# Shaping a minibinder against a Corynebacterium M23 metallopeptidase

The starting design is a 71-residue, three-helix minibinder that lays its second helix against an M23 family metallopeptidase from Corynebacterium. All structures and binding outcomes here come from computation, and none has been measured.

Target sequence: MRFSTFLRSTLAALALSAFGISPAAAWVDPSTGSRQPSSVGRPADIPQQNWKPGHRGVDLRLRVGDPVLAAGDGVVAFVGSVAGTPVVAVDHAGGIRTTYQPVRSGLKLGDDVLEGQEIGALAHAPAGFSGSHVGLHWGALIAKDTYIDPLTLLEPPRIRLKPLVPDATPADAPGRRRA

Starting binder sequence: QEESEEERARREAREILEEAREERRSNPNLRGMSEEEVLRIFYEIYGSRGDDAYAAGVGRVIEELLEELRQ

Computed backbone of the complex, before any changes:
Amino acid sequence: MRFSTFLRSTLAALALSAFGISPAAAWVDPSTGSRQPSSVGRPADIPQQNWKPGHRGVDLRLRVGDPVLAAGDGVVAFVGSVAGTPVVAVDHAGGIRTTYQPVRSGLKLGDDVLEGQEIGALAHAPAGFSGSHVGLHWGALIAKDTYIDPLTLLEPPRIRLKPLVPDATPADAPGRRRA
Amino acid sequence: QEESEEERARREAREILEEAREERRSNPNLRGMSEEEVLRIFYEIYGSRGDDAYAAGVGRVIEELLEELRQ
């Protein structure tokens, strides 16, 4: 009789949800892997209607050939060229889809990807982007025709101006290893 | 004969829709994807270029085709 083990695990998960405690969303900037936004070249400008002009994502600075990362765990929903532009799309939990262009990828439809996993490399930009600015176009949808600013998936900087506790994981942060 | 930016955007929107159909037929990674899903990704590409008249022209043609596909 092993039902009680699975039942306890399920009840613990439900109890956490009932208290309004949810696991933190784990999203990263697809150009850097950081939880905070990288260098934005062009911000989002999302129109109310899908045919209207705007910018249905953000442009992040990145060089051709640099790795592009999945912004979160998901499943490849699209990979191929669209109007001469190589595109990847990933479906995530909660009905969120992210899109990445121009990205040349060896992934296939239905492949699983993990947050921060390399999903391809930045390819040459579309026409009119002739080497003065190179960037990754990153988009996010919360429904079939509802775009959001994908930076809203990331953790914003804290509003407080002075941290009381340093967030020091000792990586190559400034001056960690003086010896 | 000089083409206005709006006329060029409409011509290119039609060319892009034909390219999308060809890509869907020829790319095995897209075989399970509906024509609607492929066409919606076109909005992302052309909207991100920031050419307002061009993006509006593409968007209108794509919406018309999506309505035809639903019938």

On helix 2, the binder's Ile41, Phe42, Ile45 and Tyr46 cover a hydrophobic patch formed by target Phe78, Val82, Ala83 and Val87. Binder Glu44 rests against target Tyr147, and binder Ser48 hydrogen-bonds to target His137. Helix 1 reaches target Ser81 and Ala83, while helix 3 meets target Trp51 and Pro53.

Each mutant is built from and compared with the reference, the best design so far. Replacements are always in the binder.

## Helix 2 and its flanking loops

Q: What do Glu44Arg in helix 2 and Gly50Tyr in the following loop do?

A: The mutant is predicted to bind worse. It cannot be placed reliably on the target, so contacts cannot explain the loss.

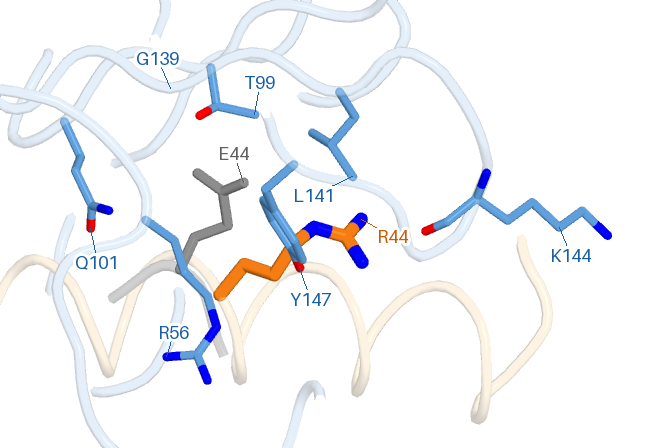
Glu44Arg near target Arg56, Lys144 and Tyr147, with the old side chain gray, the new one orange and target residues blue. These views use one predicted model apiece and draw its polar contacts as dashes; the text goes by what most predictions agree on, which may be fewer bonds.

Q: How about Asn27Phe in the first loop with Glu63Phe in helix 3?

A: The pair underperforms in silico. The original polar residues only graze the target, and the aromatic mutant has no dependable pose to interpret.

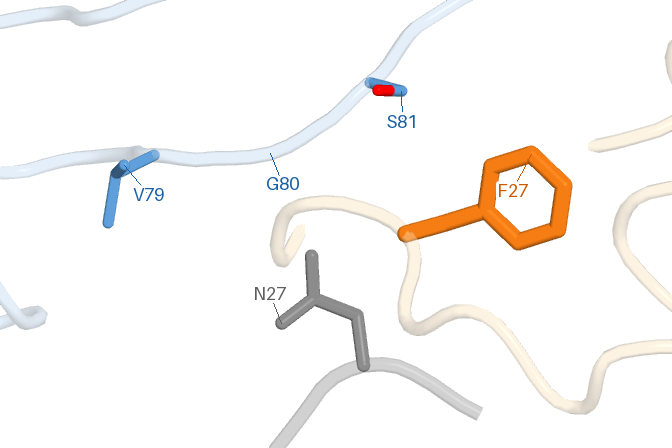
Asn27Phe beside target Val79, Gly80 and Ser81.

Q: What follows from Leu30Met in the first loop and Arg49Ile in helix 2?

A: Computed binding is about unchanged, and the reference stays. Met30, like leucine, lies against target Phe78. Where arginine only skims target Arg42, Ile49 meets target Gln101 and Phe129 and bonds through its backbone to target His133. These added contacts bring the pair no net gain.

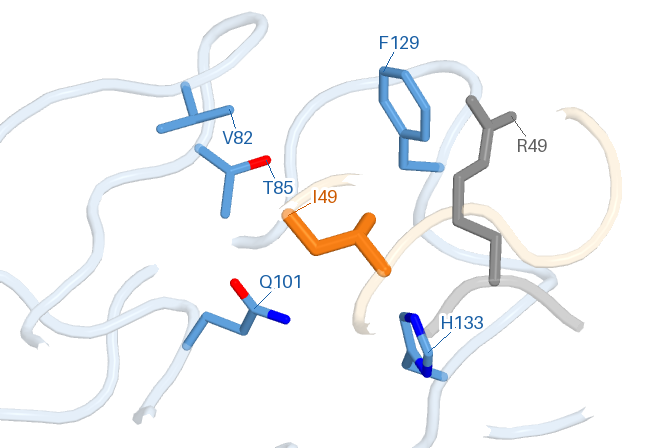
Arg49Ile among target Gln101, Phe129 and His133.

Q: How does Asn27Met fare with Glu44Lys?

A: It is far inferior by the score, with no reliable pose. Both mutants with a positive residue at 44 lose, perhaps through repulsion from target Arg56 and Lys144, though neither isolates that replacement.

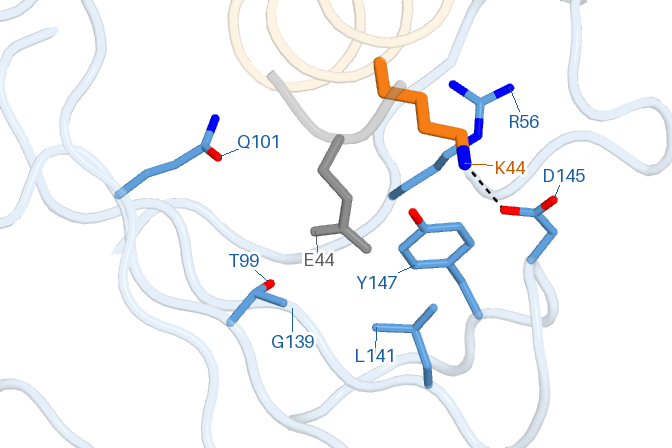
Glu44Lys near target Arg56, Asp145 and Tyr147.

Q: What happens with Asn29Gln in the first loop and Arg49Gln?

A: Computed binding goes up sharply, and this mutant becomes the reference. The binder shifts, and two marginal positions engage. Gln29 hydrogen-bonds to the backbone of target Leu107 and Leu109 and lies against target Lys108. Gln49 makes the contacts seen with isoleucine and adds hydrogen bonds to target Gln101 and the backbone of target Val82. Glutamine's reach and its ability to donate and accept hydrogen bonds plausibly suit both sites, but the credit cannot be divided.

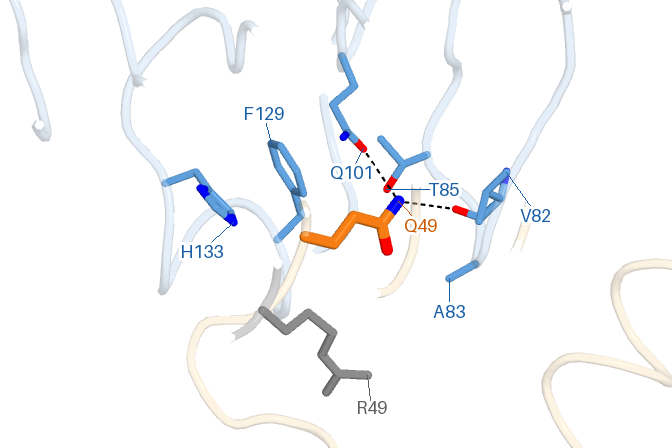
Arg49Gln among target Val82, Gln101, Phe129 and His133.

## Around target Phe78, Val82 and Gln101

Q: What is the effect of Arg40Tyr and Ser48Asn, both in helix 2?

A: The mutant is predicted to bind far worse. Tyr40 trades a salt bridge with target Asp145 for packing against that residue and target Asn50 and Tyr147. In a shifted pose, Asn48 bonds to the backbone of target Gly54, giving up serine's hydrogen bonds to target Gln101 and His137. Either lost polar anchor could matter.

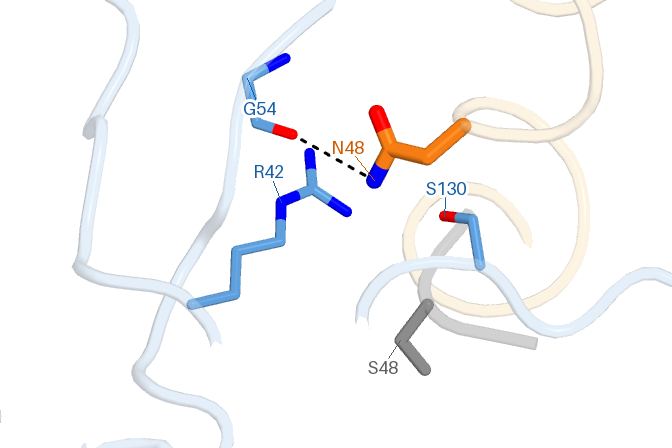
Ser48Asn with target Arg42, Gly54 and Ser130.

Q: And Phe42Tyr with Gln49Thr, on the same helix?

A: Computed binding goes down. Tyr42 keeps target Val82 and bonds to the backbone of target Ser81, but leaves target Phe78. Thr49 makes only glancing contacts and is probably too short to reproduce glutamine's hydrogen bonds.

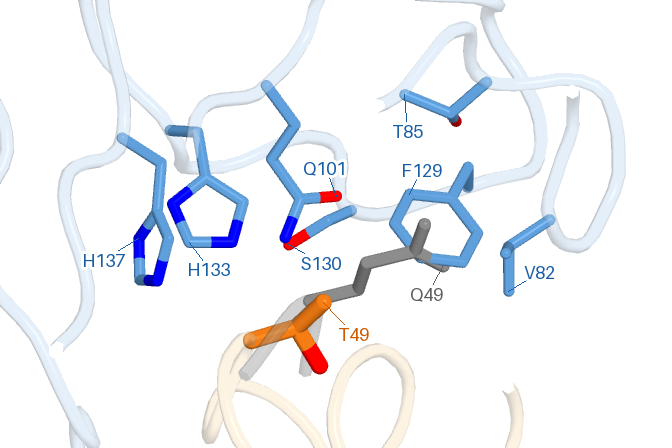
Gln49Thr near target Val82, Gln101 and Phe129.

Q: What comes of Gln29Asp and Gln49Tyr?

A: They are computed to be strongly unfavorable. The binder shifts, and Asp29, shorter and lacking a side-chain donor, has no lasting contact. Tyr49 touches target Gln101 and His133 without glutamine's hydrogen bonds, suggesting that bulk is no substitute for them.

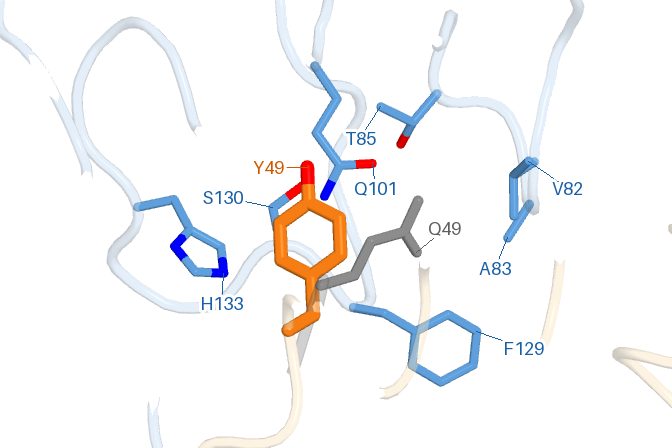
Gln49Tyr near target Gln101, Phe129 and His133.

Q: How do Glu23Asp in helix 1 and Ser48Met compare with the reference?

A: The mutant is inferior by the score. The shorter Asp23 loses the hydrogen bond to the backbone of target Ser81. Met48 keeps its backbone bond to target His137 and packs widely, including against target Leu141 and Tyr147, but drops the bond to target Gln101. The added packing apparently does not repay these losses.

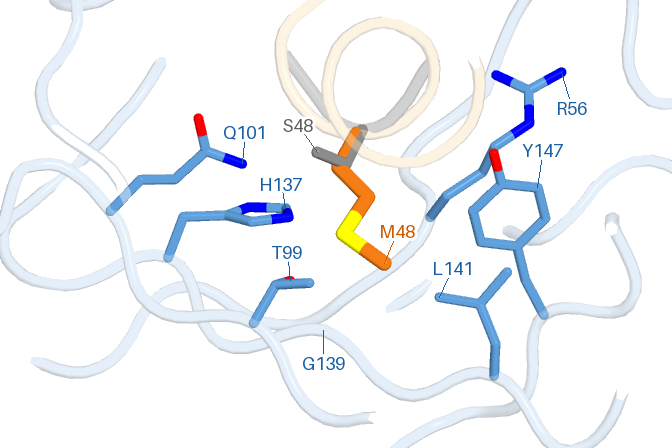
Ser48Met among target Gln101, His137, Leu141 and Tyr147.

Q: What if helix 2 carries Ile45Phe and Gly47Gln?

A: The mutant underperforms in silico. Phe45 keeps target Val82 and Val87 and extends to target Gln101 and Phe129, while Gln47 adds a hydrogen bond to target Tyr147. However, the pose moves: binder Phe42 leaves target Phe78, and binder Gln49 loses its bond to target Val82. The added bulk may displace useful neighbors.

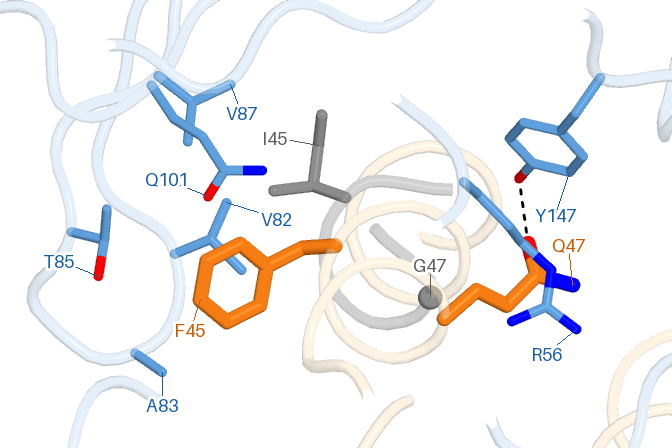
Ile45Phe and Gly47Gln with target Arg56, Val82, Val87 and Tyr147.

Q: What do the adjacent replacements Phe42Gln and Tyr43Gln do?

A: Computed binding falls steeply, and no trustworthy pose emerges. In the reference, Phe42 covers target Phe78 and Val82 while Tyr43 hardly engages, so lost hydrophobic cover at 42 is a plausible but untested cause.

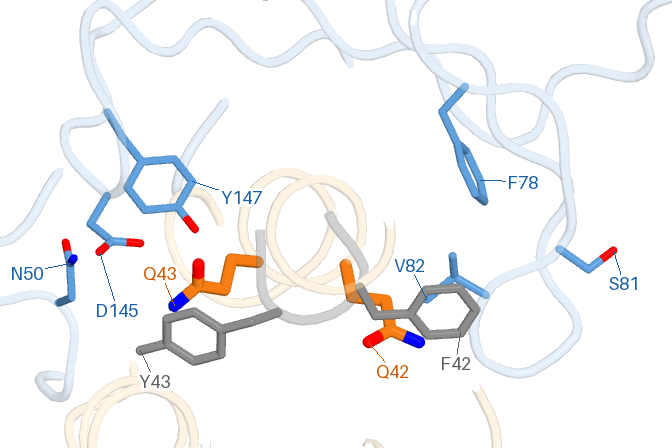
Phe42Gln and Tyr43Gln near target Asn50, Phe78, Val82 and Tyr147.

Q: How does Glu23Leu do alongside Gly50Asn?

A: The mutant is predicted to bind much worse. Leu23 reaches target Phe78 but cannot make glutamate's bond to target Ser81, and Asn50 finds no stable partner on the target. The binder's first loop also loses bonds to target Val79 and Leu107, which may contribute.

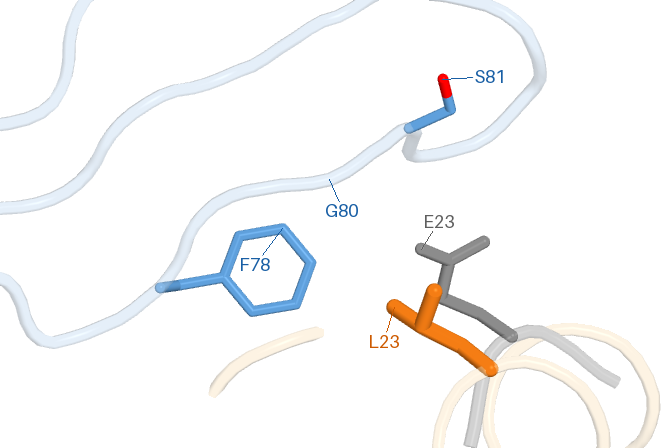
Glu23Leu beside target Phe78, Gly80 and Ser81.

Q: What about Leu30Phe with Arg40Ser?

A: The pair is computed to be unfavorable. Phe30 meets target Phe78 as leucine does. Ser40 removes a positive charge near target Lys144 but forfeits the salt bridge to target Asp145. Both mutants that remove this bridge lose, hinting at its value, although both also shift the pose.

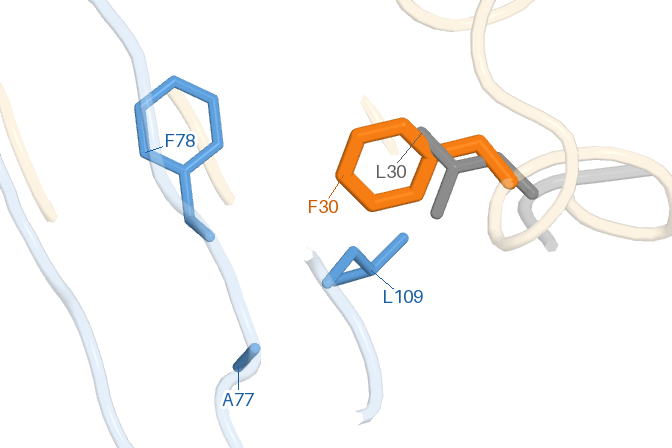
Leu30Phe with target Ala77, Phe78 and Leu109.

## The target loops around Trp51 and Asp145

Q: What results from combining Leu30Phe, Gly47Lys and Gly50Ala?

A: This mutant outperforms the reference in silico and replaces it. In a shifted pose, Phe30 lies against target Leu109. Where Gly47 offers only a backbone bond to target Arg56, Lys47 forms a salt bridge with target Asp145, bonds to target Asn50 and packs against target Trp51, Tyr147 and the like-charged Arg56. Ala50 adds contact with target Trp51. Filling the space beside both glycines may help, though no replacement is tested alone.

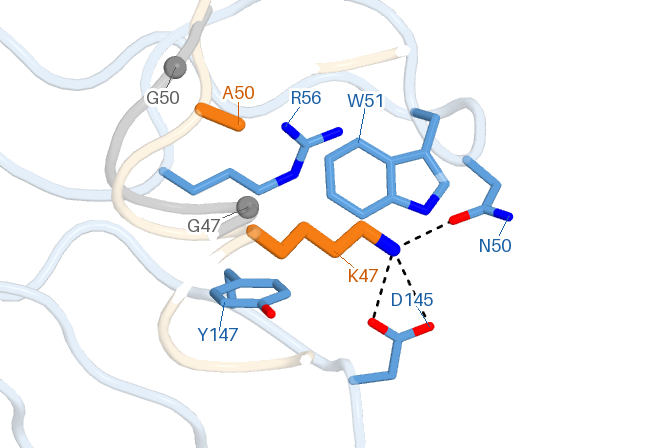
Gly47Lys and Gly50Ala among target Asn50, Trp51, Arg56 and Asp145.

Q: What do Glu12Arg in helix 1 and Glu63Ile in helix 3 change?

A: Computed binding goes down. Position 12 goes from no lasting contact to merely brushing target Ala83. Ile63 loses glutamate's hydrogen bond to target Asn50, and binder Tyr43 and Lys47 let go of target Trp51, suggesting a looser hold on that loop.

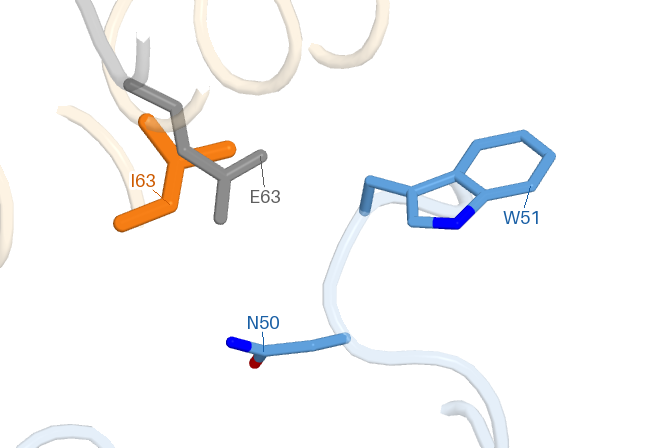
Glu63Ile beside target Asn50 and Trp51.

Q: How do Gln49Phe, Ala50Thr and Asp51Asn fare, where helix 2 turns into a loop?

A: The mutant is far inferior by the score. Phe49 packs against target Val82 and Gln101 but no longer hydrogen-bonds to them, and Thr50 loses target Trp51. Neutral Asn51 gives up aspartate's salt bridge to target Arg42 and its bonds to target Ser130 and Ser132. Any of these losses could contribute.

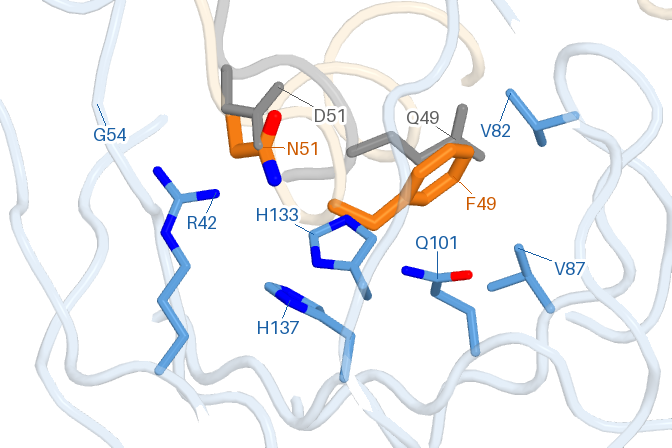
Gln49Phe and Asp51Asn with target Arg42, Val82, Gln101 and His133.

Q: What happens with Lys47Gln and the loop replacement Asp52Val?

A: The mutant is predicted to bind far worse. Gln47 engages target Tyr147 but lacks lysine's salt bridge and its contacts with target Asn50, Trp51 and Arg56. Position 52 only skims target Pro53 either way, so 47 is the likelier cause, although valine could affect the binder's own loop.

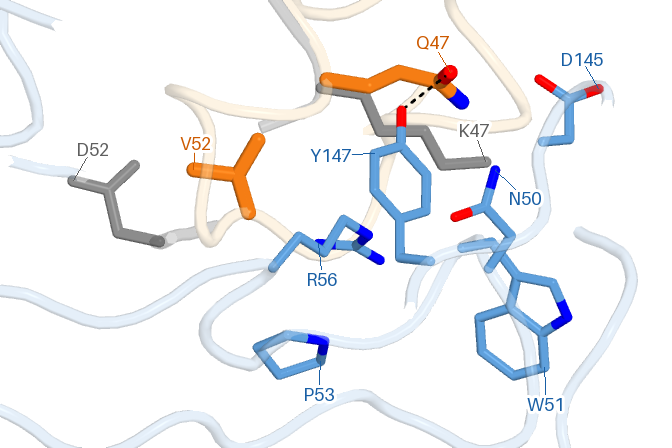
Lys47Gln and Asp52Val near target Trp51, Pro53, Asp145 and Tyr147.

Q: And Glu44Gln with Lys47Leu?

A: The pair is computed to be favorable and is carried forward. Gln44 keeps its contacts with target Leu141 and Tyr147, bonds to target Arg97, and switches from the backbone of target Asp145 to that of target Lys144. Leu47 loses the salt bridge but packs against target Asn50 and Arg56, and the binder backbone at 47 and 50 bonds to that arginine. Covering it without a positive charge may offset the lost bridge, though the two replacements are not separated.

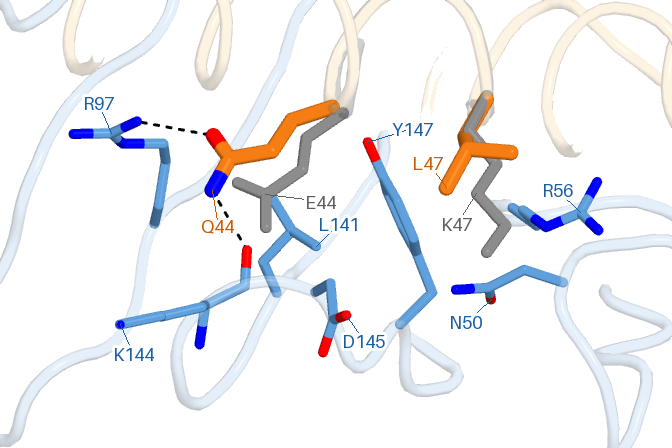
Glu44Gln and Lys47Leu among target Asn50, Arg56, Arg97 and Lys144.

## The whole interface

The best design is this last mutant, predicted to bind far better than the start, with a confidently modelled interface. It carries Asn29Gln, Leu30Phe, Glu44Gln, Gly47Leu, Arg49Gln and Gly50Ala.

Final binder sequence: QEESEEERARREAREILEEAREERRSNPQFRGMSEEEVLRIFYQIYLSQADDAYAAGVGRVIEELLEELRQ

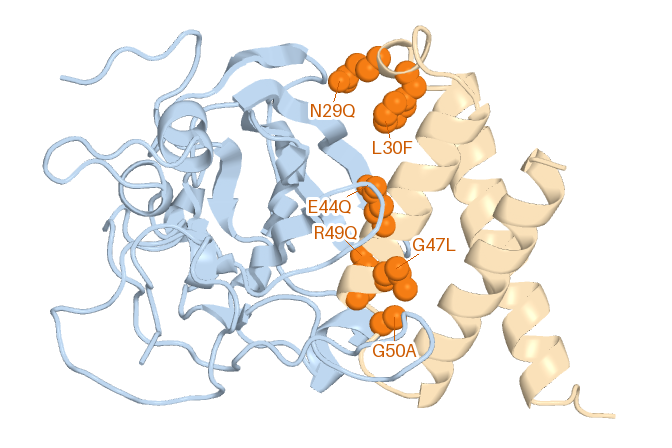
The final complex, with the target pale blue, the binder pale orange and side chains that differ from the start as orange spheres.

Because replacements come in groups, preferences at single positions are inferences. The predictions favor a hydrophobic face on helix 2, with binder Ile41, Phe42 and Ile45 covering target Phe78, Val82 and Val87. Beside it they favor neutral hydrogen-bonding side chains of fitting length: Gln44 toward target Arg97, and Ser48 and Gln49 toward target Gln101. Position 47 does best when it packs against target Asn50 and Arg56, as leucine and lysine do.

In the loops, the predictions favor Gln29 reaching the backbone of target Leu109, a hydrophobic residue at 30, a small Ala50, and Asp51 paired with target Arg42. They disfavor positive charge at 44, more polar residues at 42, glutamine at 47, threonine or aromatics at 49, and larger side chains at 45, 48 or 50. Above all, they argue against gaining packing at the cost of the hydrogen bonds around target Gln101.